# Side-chain changes in a minibinder against a DarT1-associated NADAR antitoxin

A phenylalanine at the tip of a strand, just where the chain turns into a loop, is the landmark of the site examined here. It belongs to the target, a DarT1-associated NADAR antitoxin family protein from Oscillospiraceae.

Target sequence, possibly a single domain of the protein: MKLSAFRLRLNGYTLENVFQSAKVFEKGGPYSDLLEVPPKEAKRDERLRTSGPLTGFRCQEGEFPLIPRTVFYDYIYISAVRQSLSGDEMRAVSEYNYFTDIEFNPAKSVNTQAGAVSIIKLMLEEYGRLPDFSGEEFIRWHREHVVYGQSLGIPASGRAKRQEM

Starting minibinder, 84 residues: MKKAKESREYKVKSGDNDLYLTVKFESNNEEALELLDKIVENVKNGEIDEDVIEKFAKAVKKDPNSFLIHEKTEDSISITIFYK

Co-folded model of the target and the binder:
């Protein structure tokens, strides 16, 4: 069962390449040429550090906000899993009840595998499968079902119901 | 003999190096729990001990109720654990 973010691919690209190539900054980006370089070179590209603050993500599937911070990563991870895992493998994932990341990185990492897998479990429980959401559908679903810090086991503080205002 | 699972929950920030560790880990694996405690103590002191992390990963892999992803890159060490 291949659930490593380092080994998963979305439409033939590593998640590292997809993630880095989608970053949009105040002074530049996205740098879609980063899809076609080795993942290590994509991560190290100087434009990612010299283009000012990150403002969001843009790819063929749409535009993704910075907040919730994990929404773009969760989208591409879950999309890659949907392309890769069989129904039997999905059922095996649904048998786990606890998901933990332990990460050691002097520069902060955006790797949230446990968070993304916990969302997969929620989707499997709710729908019996991983829905093929558009980017906009996924952002809306994510805001309604996921609270900041979900991947860390922090209790939910409540649901936002924007349409009720 | 049936052992109750022990829960460990930590949020640790080392101010000097911005090392962050947030863990919730439930297990009856005493070796893994002790190794996790060492990892947490090292992070509190701004330290990363790869040998202790490797031993932790091995101890968790012995548990048939767990699934572990252990990846090491040039810049990071990542462990993701699923439990039944």
């Amino acid at each position: 069962m291949k659930l490593s973010a380092f080994r998963l691919r979305l439409n033939g690209y590593t998640l590292e390449n997809v993630f880095q190539s989608a970053k949009v900054f105040e002074k530049g980006g996205p740098y879609s040429d980063l899809l076609e370089v080795p993942p290590k070179e994509a991560k190290r590209d100087e434009r990612l550090r010299t283009s000012g603050p990150l403002t969001g993500f843009r790819c063929q599937e749409g535009e993704f906000p910075l907040i919730p911070r994990t929404v773009f990563y969760d989208y591409i991870y879950i999309s890659a899993v949907r392309q890769s895992l069989s129904g039997d493998e999905m059922r095996a994932v649904s048998e786990y009840n606890y998901f933990t990341d332990i990460e050691f990185n002097p520069a902060k990492s955006v790797n949230t595998q446990a968070g993304a897998v916990s969302i997969i479990k929620l989707m499997l429980e709710e729908y019996g499968r991983l829905p093929d959401f558009s980017g906009e559908e996924f952002i809306r679903w994510h805001r309604e079902h996921v609270v900041y810090g979900q991947s860390l086991g922090i209790p939910a503080s409540g649901r936002a119901k924007r349409q009720e205002m | 003999m049936k052992k109750a699972k022990e829960s460990r929950e930590y949020k640790v920030k080392s101010g000097d190096n911005d090392l962050y560790l947030t863990v919730k880990f439930e297990s009856n694996n005493e070796e893994a729990l002790e190794l996790l405690d060492k990892i947490v103590e090292n992070v509190k002191n701004g330290e990363i001990d790869e040998d202790v992390i490797e031993k932790f990963a091995k101890a968790v892999k012995k548990d048939p109720n767990s699934f572990l992803i252990h990846e090491k890159t040039e810049d990071s060490i990542s462990i993701t654990i699923f439990y039944k």

Each candidate is made from the baseline, the best design so far, and compared with it. All changes are in the binder. The structures and their effects on binding are computed, not measured.

## 1. Asp18→Thr

With Asp18→Thr, the predicted affinity of the binder for the target falls. The change replaces a negative charge in the binder's second strand with a β-branched residue, a type that generally suits strands. Neither design docks convincingly, however, so contacts cannot explain the result. The starting design remains the baseline.

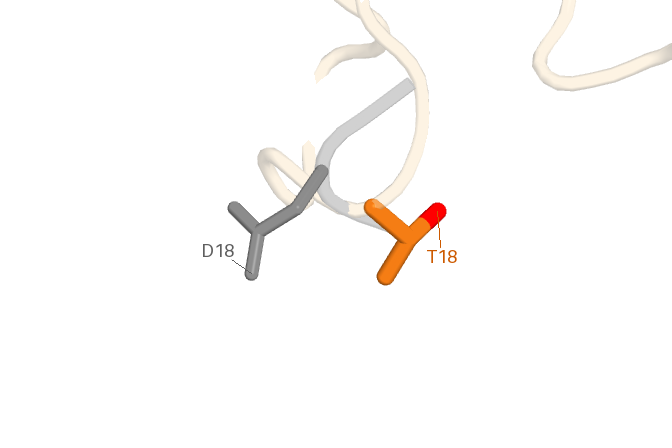
Asp18→Thr with the old binder laid onto the new pose, the old side chain gray and the new one orange; target residues, blue in close-ups, are too distant to appear. Dashes in these pictures mark polar contacts in a single prediction; only those that persist from model to model count as bonds in the text.

## 2. Thr80→Pro

With Thr80→Pro introduced, the modelled affinity drops. Proline lacks a backbone amide hydrogen and may disturb the binder's fourth strand, although no reliable binding geometry exists before or after to support this. Thr80 stays.

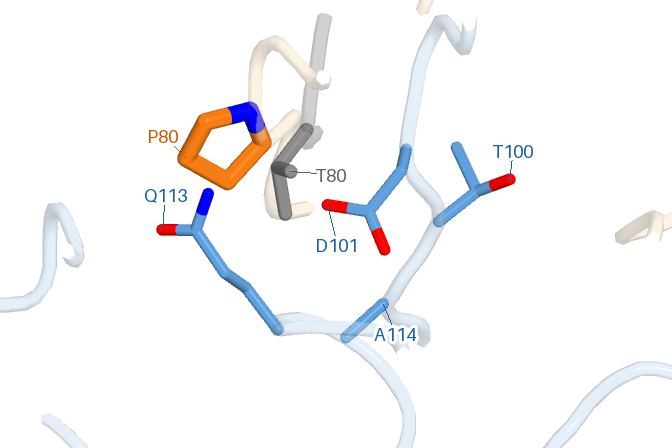
Thr80→Pro beside target Thr100, Asp101, Gln113 and Ala114.

## 3. Glu26→Arg + Phe82→Ile

In silico, the affinity of the Glu26→Arg + Phe82→Ile candidate declines relative to the baseline. One change reverses a loop charge, and the other removes an aromatic ring from the fourth strand. The binder's placement remains uncertain, neither change can be singled out, and both are dropped.

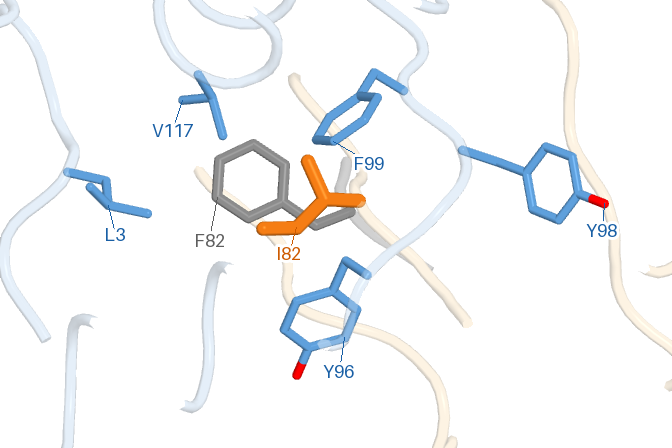
Phe82→Ile among target Leu3, Tyr96, Tyr98, Phe99 and Val117.

## 4. Lys84→Arg

With Lys84→Arg, the computed affinity falls. The binder's last residue keeps its positive charge, now spread over a guanidinium group. Without a dependable model of either complex, the loss is unexplained, and lysine is retained.

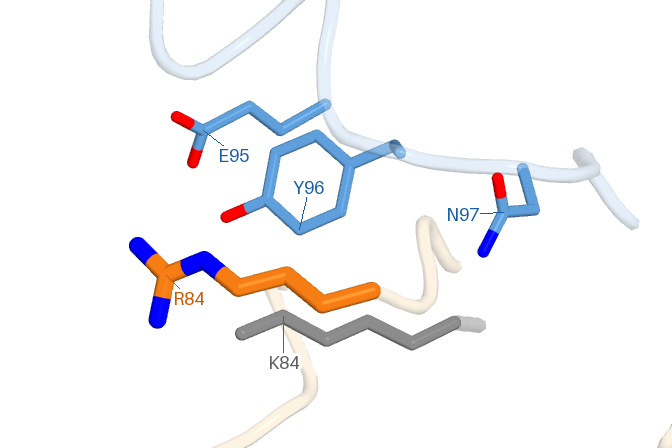
Lys84→Arg near target Glu95, Tyr96 and Asn97.

## 5. Glu26→Phe

With Glu26→Phe introduced, the predicted affinity rises. The binder now takes up a credible position, with the new loop phenylalanine resting against target Tyr98. An aromatic ring plausibly offers this surface better packing than a charged side chain does. The candidate becomes the baseline.

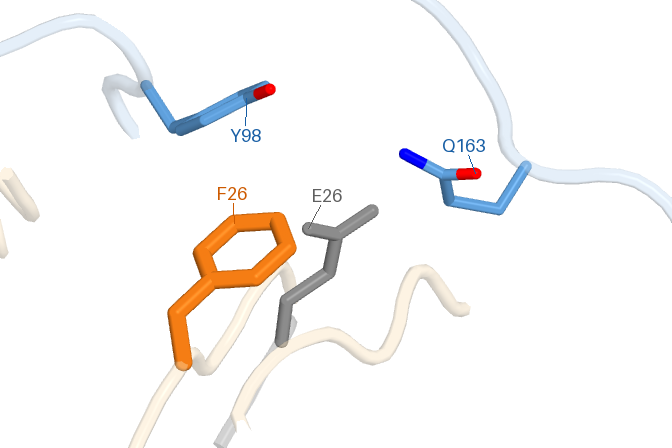
Glu26→Phe with target Tyr98 and Gln163.

## 6. Glu9→Gln + Glu71→Tyr

In silico, the affinity of the Glu9→Gln + Glu71→Tyr candidate declines sharply. In the baseline, binder Glu9 has no lasting target contact, whereas Glu71, in the third strand, hydrogen-bonds to target Ser4, lies against Phe6 and forms a salt bridge with Arg7. The candidate no longer docks reliably. Losing that charge pair is a plausible cause, though the changes are not tested separately. Neither is kept.

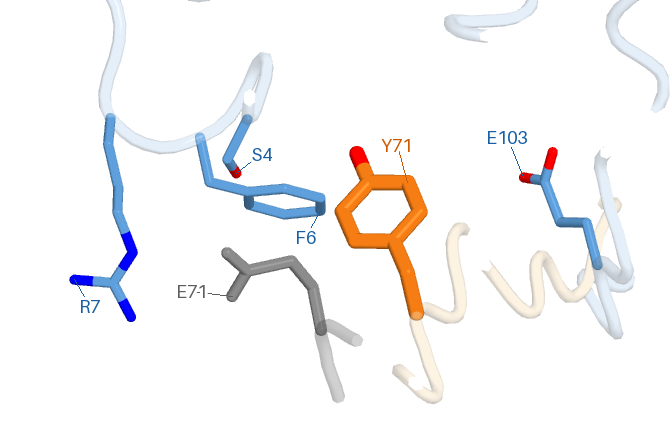
Glu71→Tyr, laid onto the earlier design's pose, with target Ser4, Phe6, Arg7 and Glu103.

## 7. Phe67→Leu + Ile79→Pro + Phe82→Met

With Phe67→Leu + Ile79→Pro + Phe82→Met, the expected affinity falls steeply. Beforehand, binder Phe67 contacts target Met1 and Tyr96, binder Ile79 pairs its backbone with target Ile102, and binder Phe82 nestles among target Leu3, Tyr96, Phe99 and Val117. Afterwards, no trustworthy pose remains. Proline may break the strand pairing, and removing the rings may loosen hydrophobic packing, but their shares are unknown. The baseline stands.

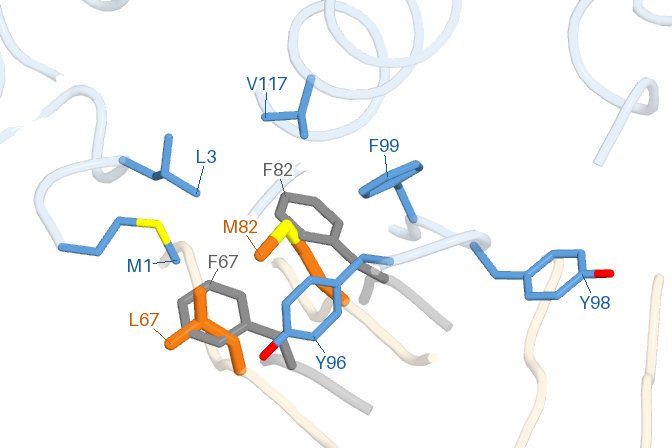
Phe82→Met and Phe67→Leu with target Met1, Leu3, Tyr96, Tyr98, Phe99 and Val117.

## 8. Asn17→Tyr + Lys24→Tyr

With Asn17→Tyr + Lys24→Tyr introduced, the modelled affinity rises. Both lie in the second strand, and the binder shifts on the target. Position 17 moves from target Pro106 to Phe104, the landmark phenylalanine. Position 24 exchanges a backbone hydrogen bond to target Thr100 for backbone pairing with Phe99, and settles against Phe99, Ala114, Gly115 and Ser118. Binder Lys84 also gains a backbone hydrogen bond to target Asn97.

The rings may secure both ends of the strand, although the gain can be assigned only to the pair. Both are carried forward.

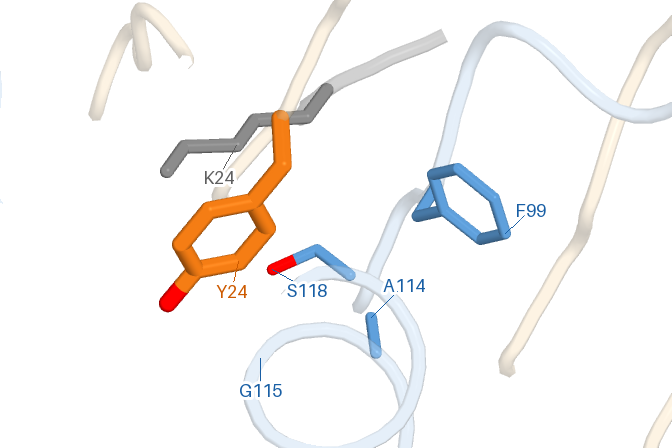
Lys24→Tyr, with the old binder laid onto the new pose, beside target Phe99, Ala114, Gly115 and Ser118.

## 9. Val23→Ser + Glu71→His + Asp75→Tyr

In silico, the affinity of the Val23→Ser + Glu71→His + Asp75→Tyr candidate is on par with the baseline. Binder position 23 gives up packing against target Thr100 and only grazes Asp101. Histidine at 71 keeps the contact with target Phe6 but loses the hydrogen bond to Ser4. Loop position 75, formerly brushing target Phe104 and Asn105, now leans on Pro106. Gains and losses may cancel, and none of the changes is adopted.

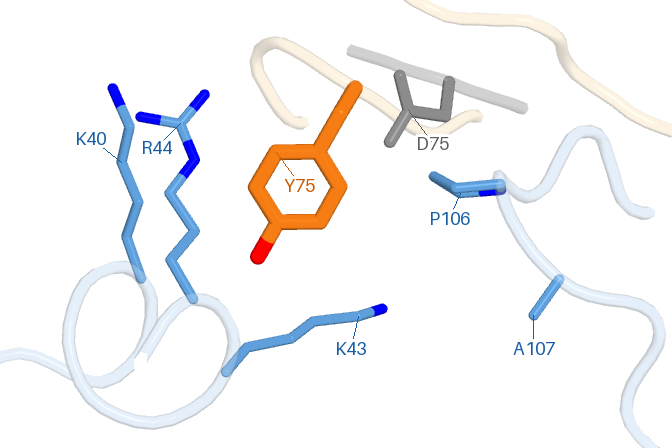
Asp75→Tyr with target Lys40, Lys43, Arg44, Pro106 and Ala107.

## 10. Lys11→Ile

With Lys11→Ile, the predicted affinity stays about where it is. Neither side chain at this first-strand position engages the target consistently, which probably explains the indifference. Binder Phe26 picks up a contact with target Asn97 without evident benefit, and Lys11 stays.

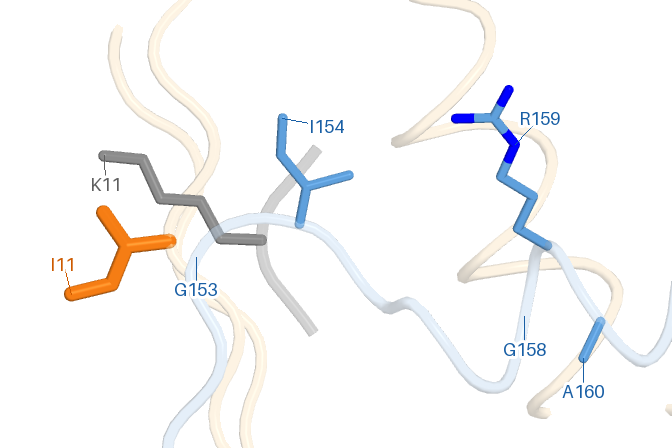
Lys11→Ile with target Gly153, Ile154, Gly158, Arg159 and Ala160.

## 11. Asp18→Thr + Ala32→Val + Ile79→Leu

With Asp18→Thr + Ala32→Val + Ile79→Leu introduced, the computed affinity rises greatly. Binder Thr18 preserves the backbone pairing with target Asn105 and adds a further backbone hydrogen bond to that residue. Val32, in the binder's first helix, meets target Tyr98 as alanine does. Binder Leu79 retains the backbone pairing with target Ile102 and now packs against it too, while neighbouring Ser78 gains a hydrogen bond to target Glu103.

Together, these contacts suggest a closer fit along the binder's second and fourth strands. Asp18→Thr alone is unfavorable in the poorly docked starting design, so either its effect depends on context or its companions supply the gain. All three enter the baseline.

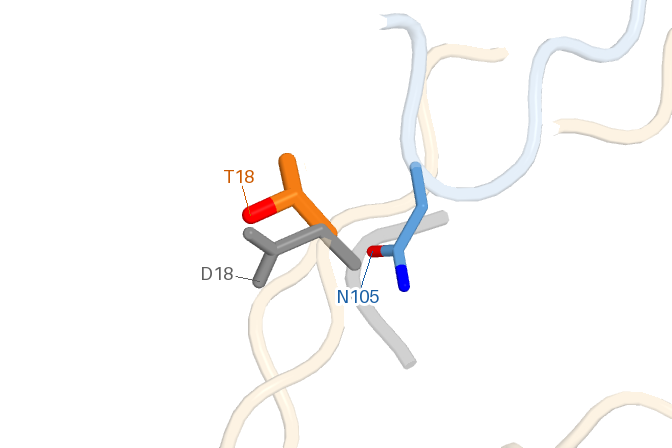
Asp18→Thr beside target Asn105.

## 12. Lys44→Glu + Ser78→Phe

In silico, the affinity of the Lys44→Glu + Ser78→Phe candidate sinks far below the baseline. Helical position 44 has no stable target contact in either form. Phenylalanine at 78 replaces the hydrogen bond to target Glu103 with packing against Phe6 and Glu103.

The binder shifts and gains contacts, including a salt bridge from its Glu71 to target Arg7. However, its Met1 leaves target His145, its Ser7 releases the backbone of target Gly149, and its Thr18 loses the added bond to target Asn105. The ring may be too bulky for this polar spot, though the charge reversal could also matter. Both changes are discarded.

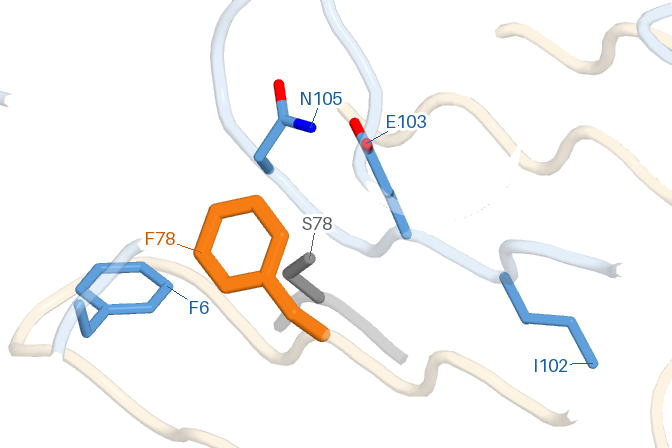
Ser78→Phe with target Phe6, Ile102, Glu103 and Asn105.

## 13. Glu50→Phe

With Glu50→Phe, the predicted affinity falls sharply. The glutamate, in the binder's second helix, only skims target Phe104, and the phenylalanine finds no steady partner. The pose moves, separating binder Tyr17 from target Phe104 and removing both Ser7's hydrogen bond and Thr18's added one. New contacts, including a salt bridge from binder Glu74 to target Lys40, apparently fail to compensate. The harm seems indirect, and Glu50 is retained.

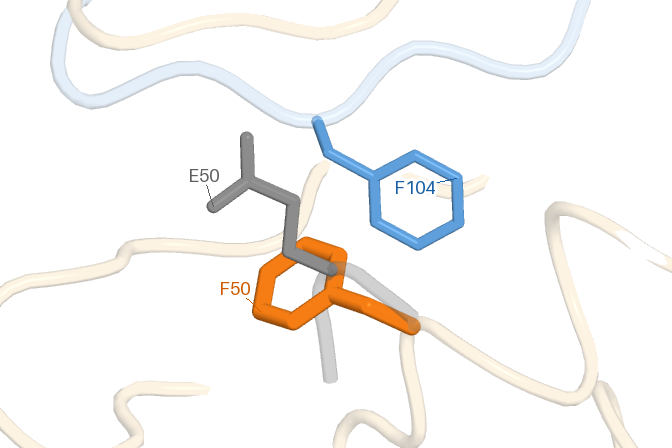
Glu50→Phe near target Phe104.

## 14. Ser7→Ile + Lys13→Pro + Leu19→Phe

With Ser7→Ile + Lys13→Pro + Leu19→Phe introduced, the modelled affinity drops. Isoleucine cannot reproduce serine's hydrogen bond to the backbone of target Gly149. Position 13 has no persistent target contact either way, but proline may distort the first strand. Position 19 extends its packing from target Phe104 to Ile102 as well.

As the binder repositions, its Phe25, Phe26 and Asp75 gain packing, its Met1 and Tyr20 lose contact with target His145 and Pro106 respectively, and Thr18's added bond disappears. The baseline is unchanged.

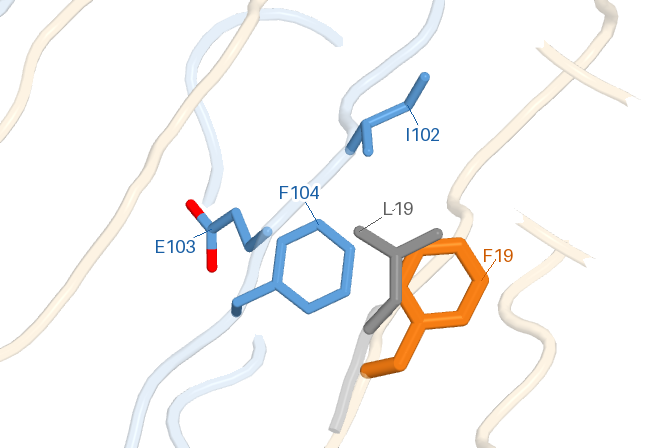
Leu19→Phe, as part of the combined change, with target Ile102, Glu103 and Phe104.

## 15. Leu19→Phe

In silico, the affinity of the Leu19→Phe candidate roughly matches the baseline. The ring contacts target Ile102 instead of Phe104, while binder Leu79 loses its own packing against Ile102, which suggests an even exchange. The previous candidate's decline therefore probably involves the changes at 7 or 13, alone or in combination with this one. Leu19 stays.

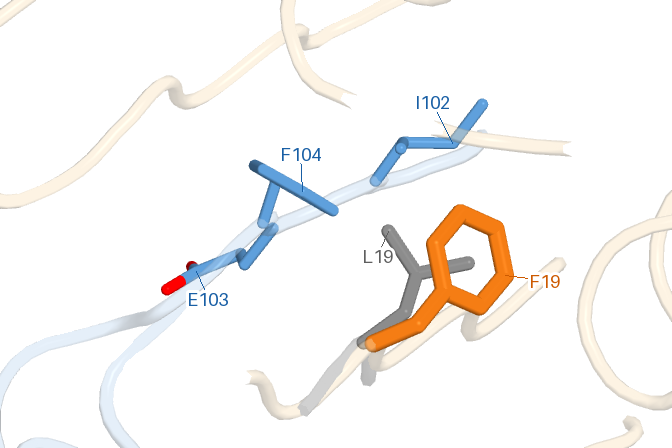
Leu19→Phe alone, with target Ile102, Glu103 and Phe104.

## What the target asks of a binder

The best design overall is candidate 11, predicted to bind far more strongly than the start and modelled with a confident interface. It carries Asn17→Tyr + Asp18→Thr + Lys24→Tyr + Glu26→Phe + Ala32→Val + Ile79→Leu.

Final sequence: MKKAKESREYKVKSGDYTLYLTVYFFSNNEEVLELLDKIVENVKNGEIDEDVIEKFAKAVKKDPNSFLIHEKTEDSISLTIFYK

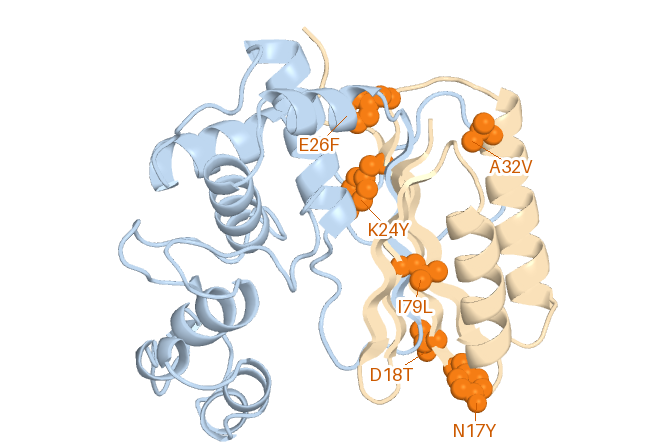
The final complex, with the target pale blue, the binder pale orange and the side chains that differ from the start as orange spheres.

The predictions favor a binder whose second and fourth strands pair, backbone to backbone, with the target segment from Asn97 to Asn105. Aromatic side chains flank this pairing: binder Tyr17 meets target Phe104, while Tyr24 and Phe26 cover target Phe99 and the helix around Ser118. Binder Phe67 and Phe82 occupy the hydrophobic surface around target Tyr96. Aliphatic residues suit binder positions 32 and 79, against target Tyr98 and Ile102, and position 19 accepts leucine or phenylalanine.

Among polar binder residues, the favored design keeps small hydroxyl side chains at 7, 18 and 78, and glutamate at 71, although histidine is tolerated there in one combination. The predictions argue against proline in the strands, loss of the ring at 82, and tyrosine at 71 or phenylalanine at 78, mostly on evidence from combined changes. They also disfavor phenylalanine at 50, where a residue that scarcely reaches the target can still unsettle the modelled interface.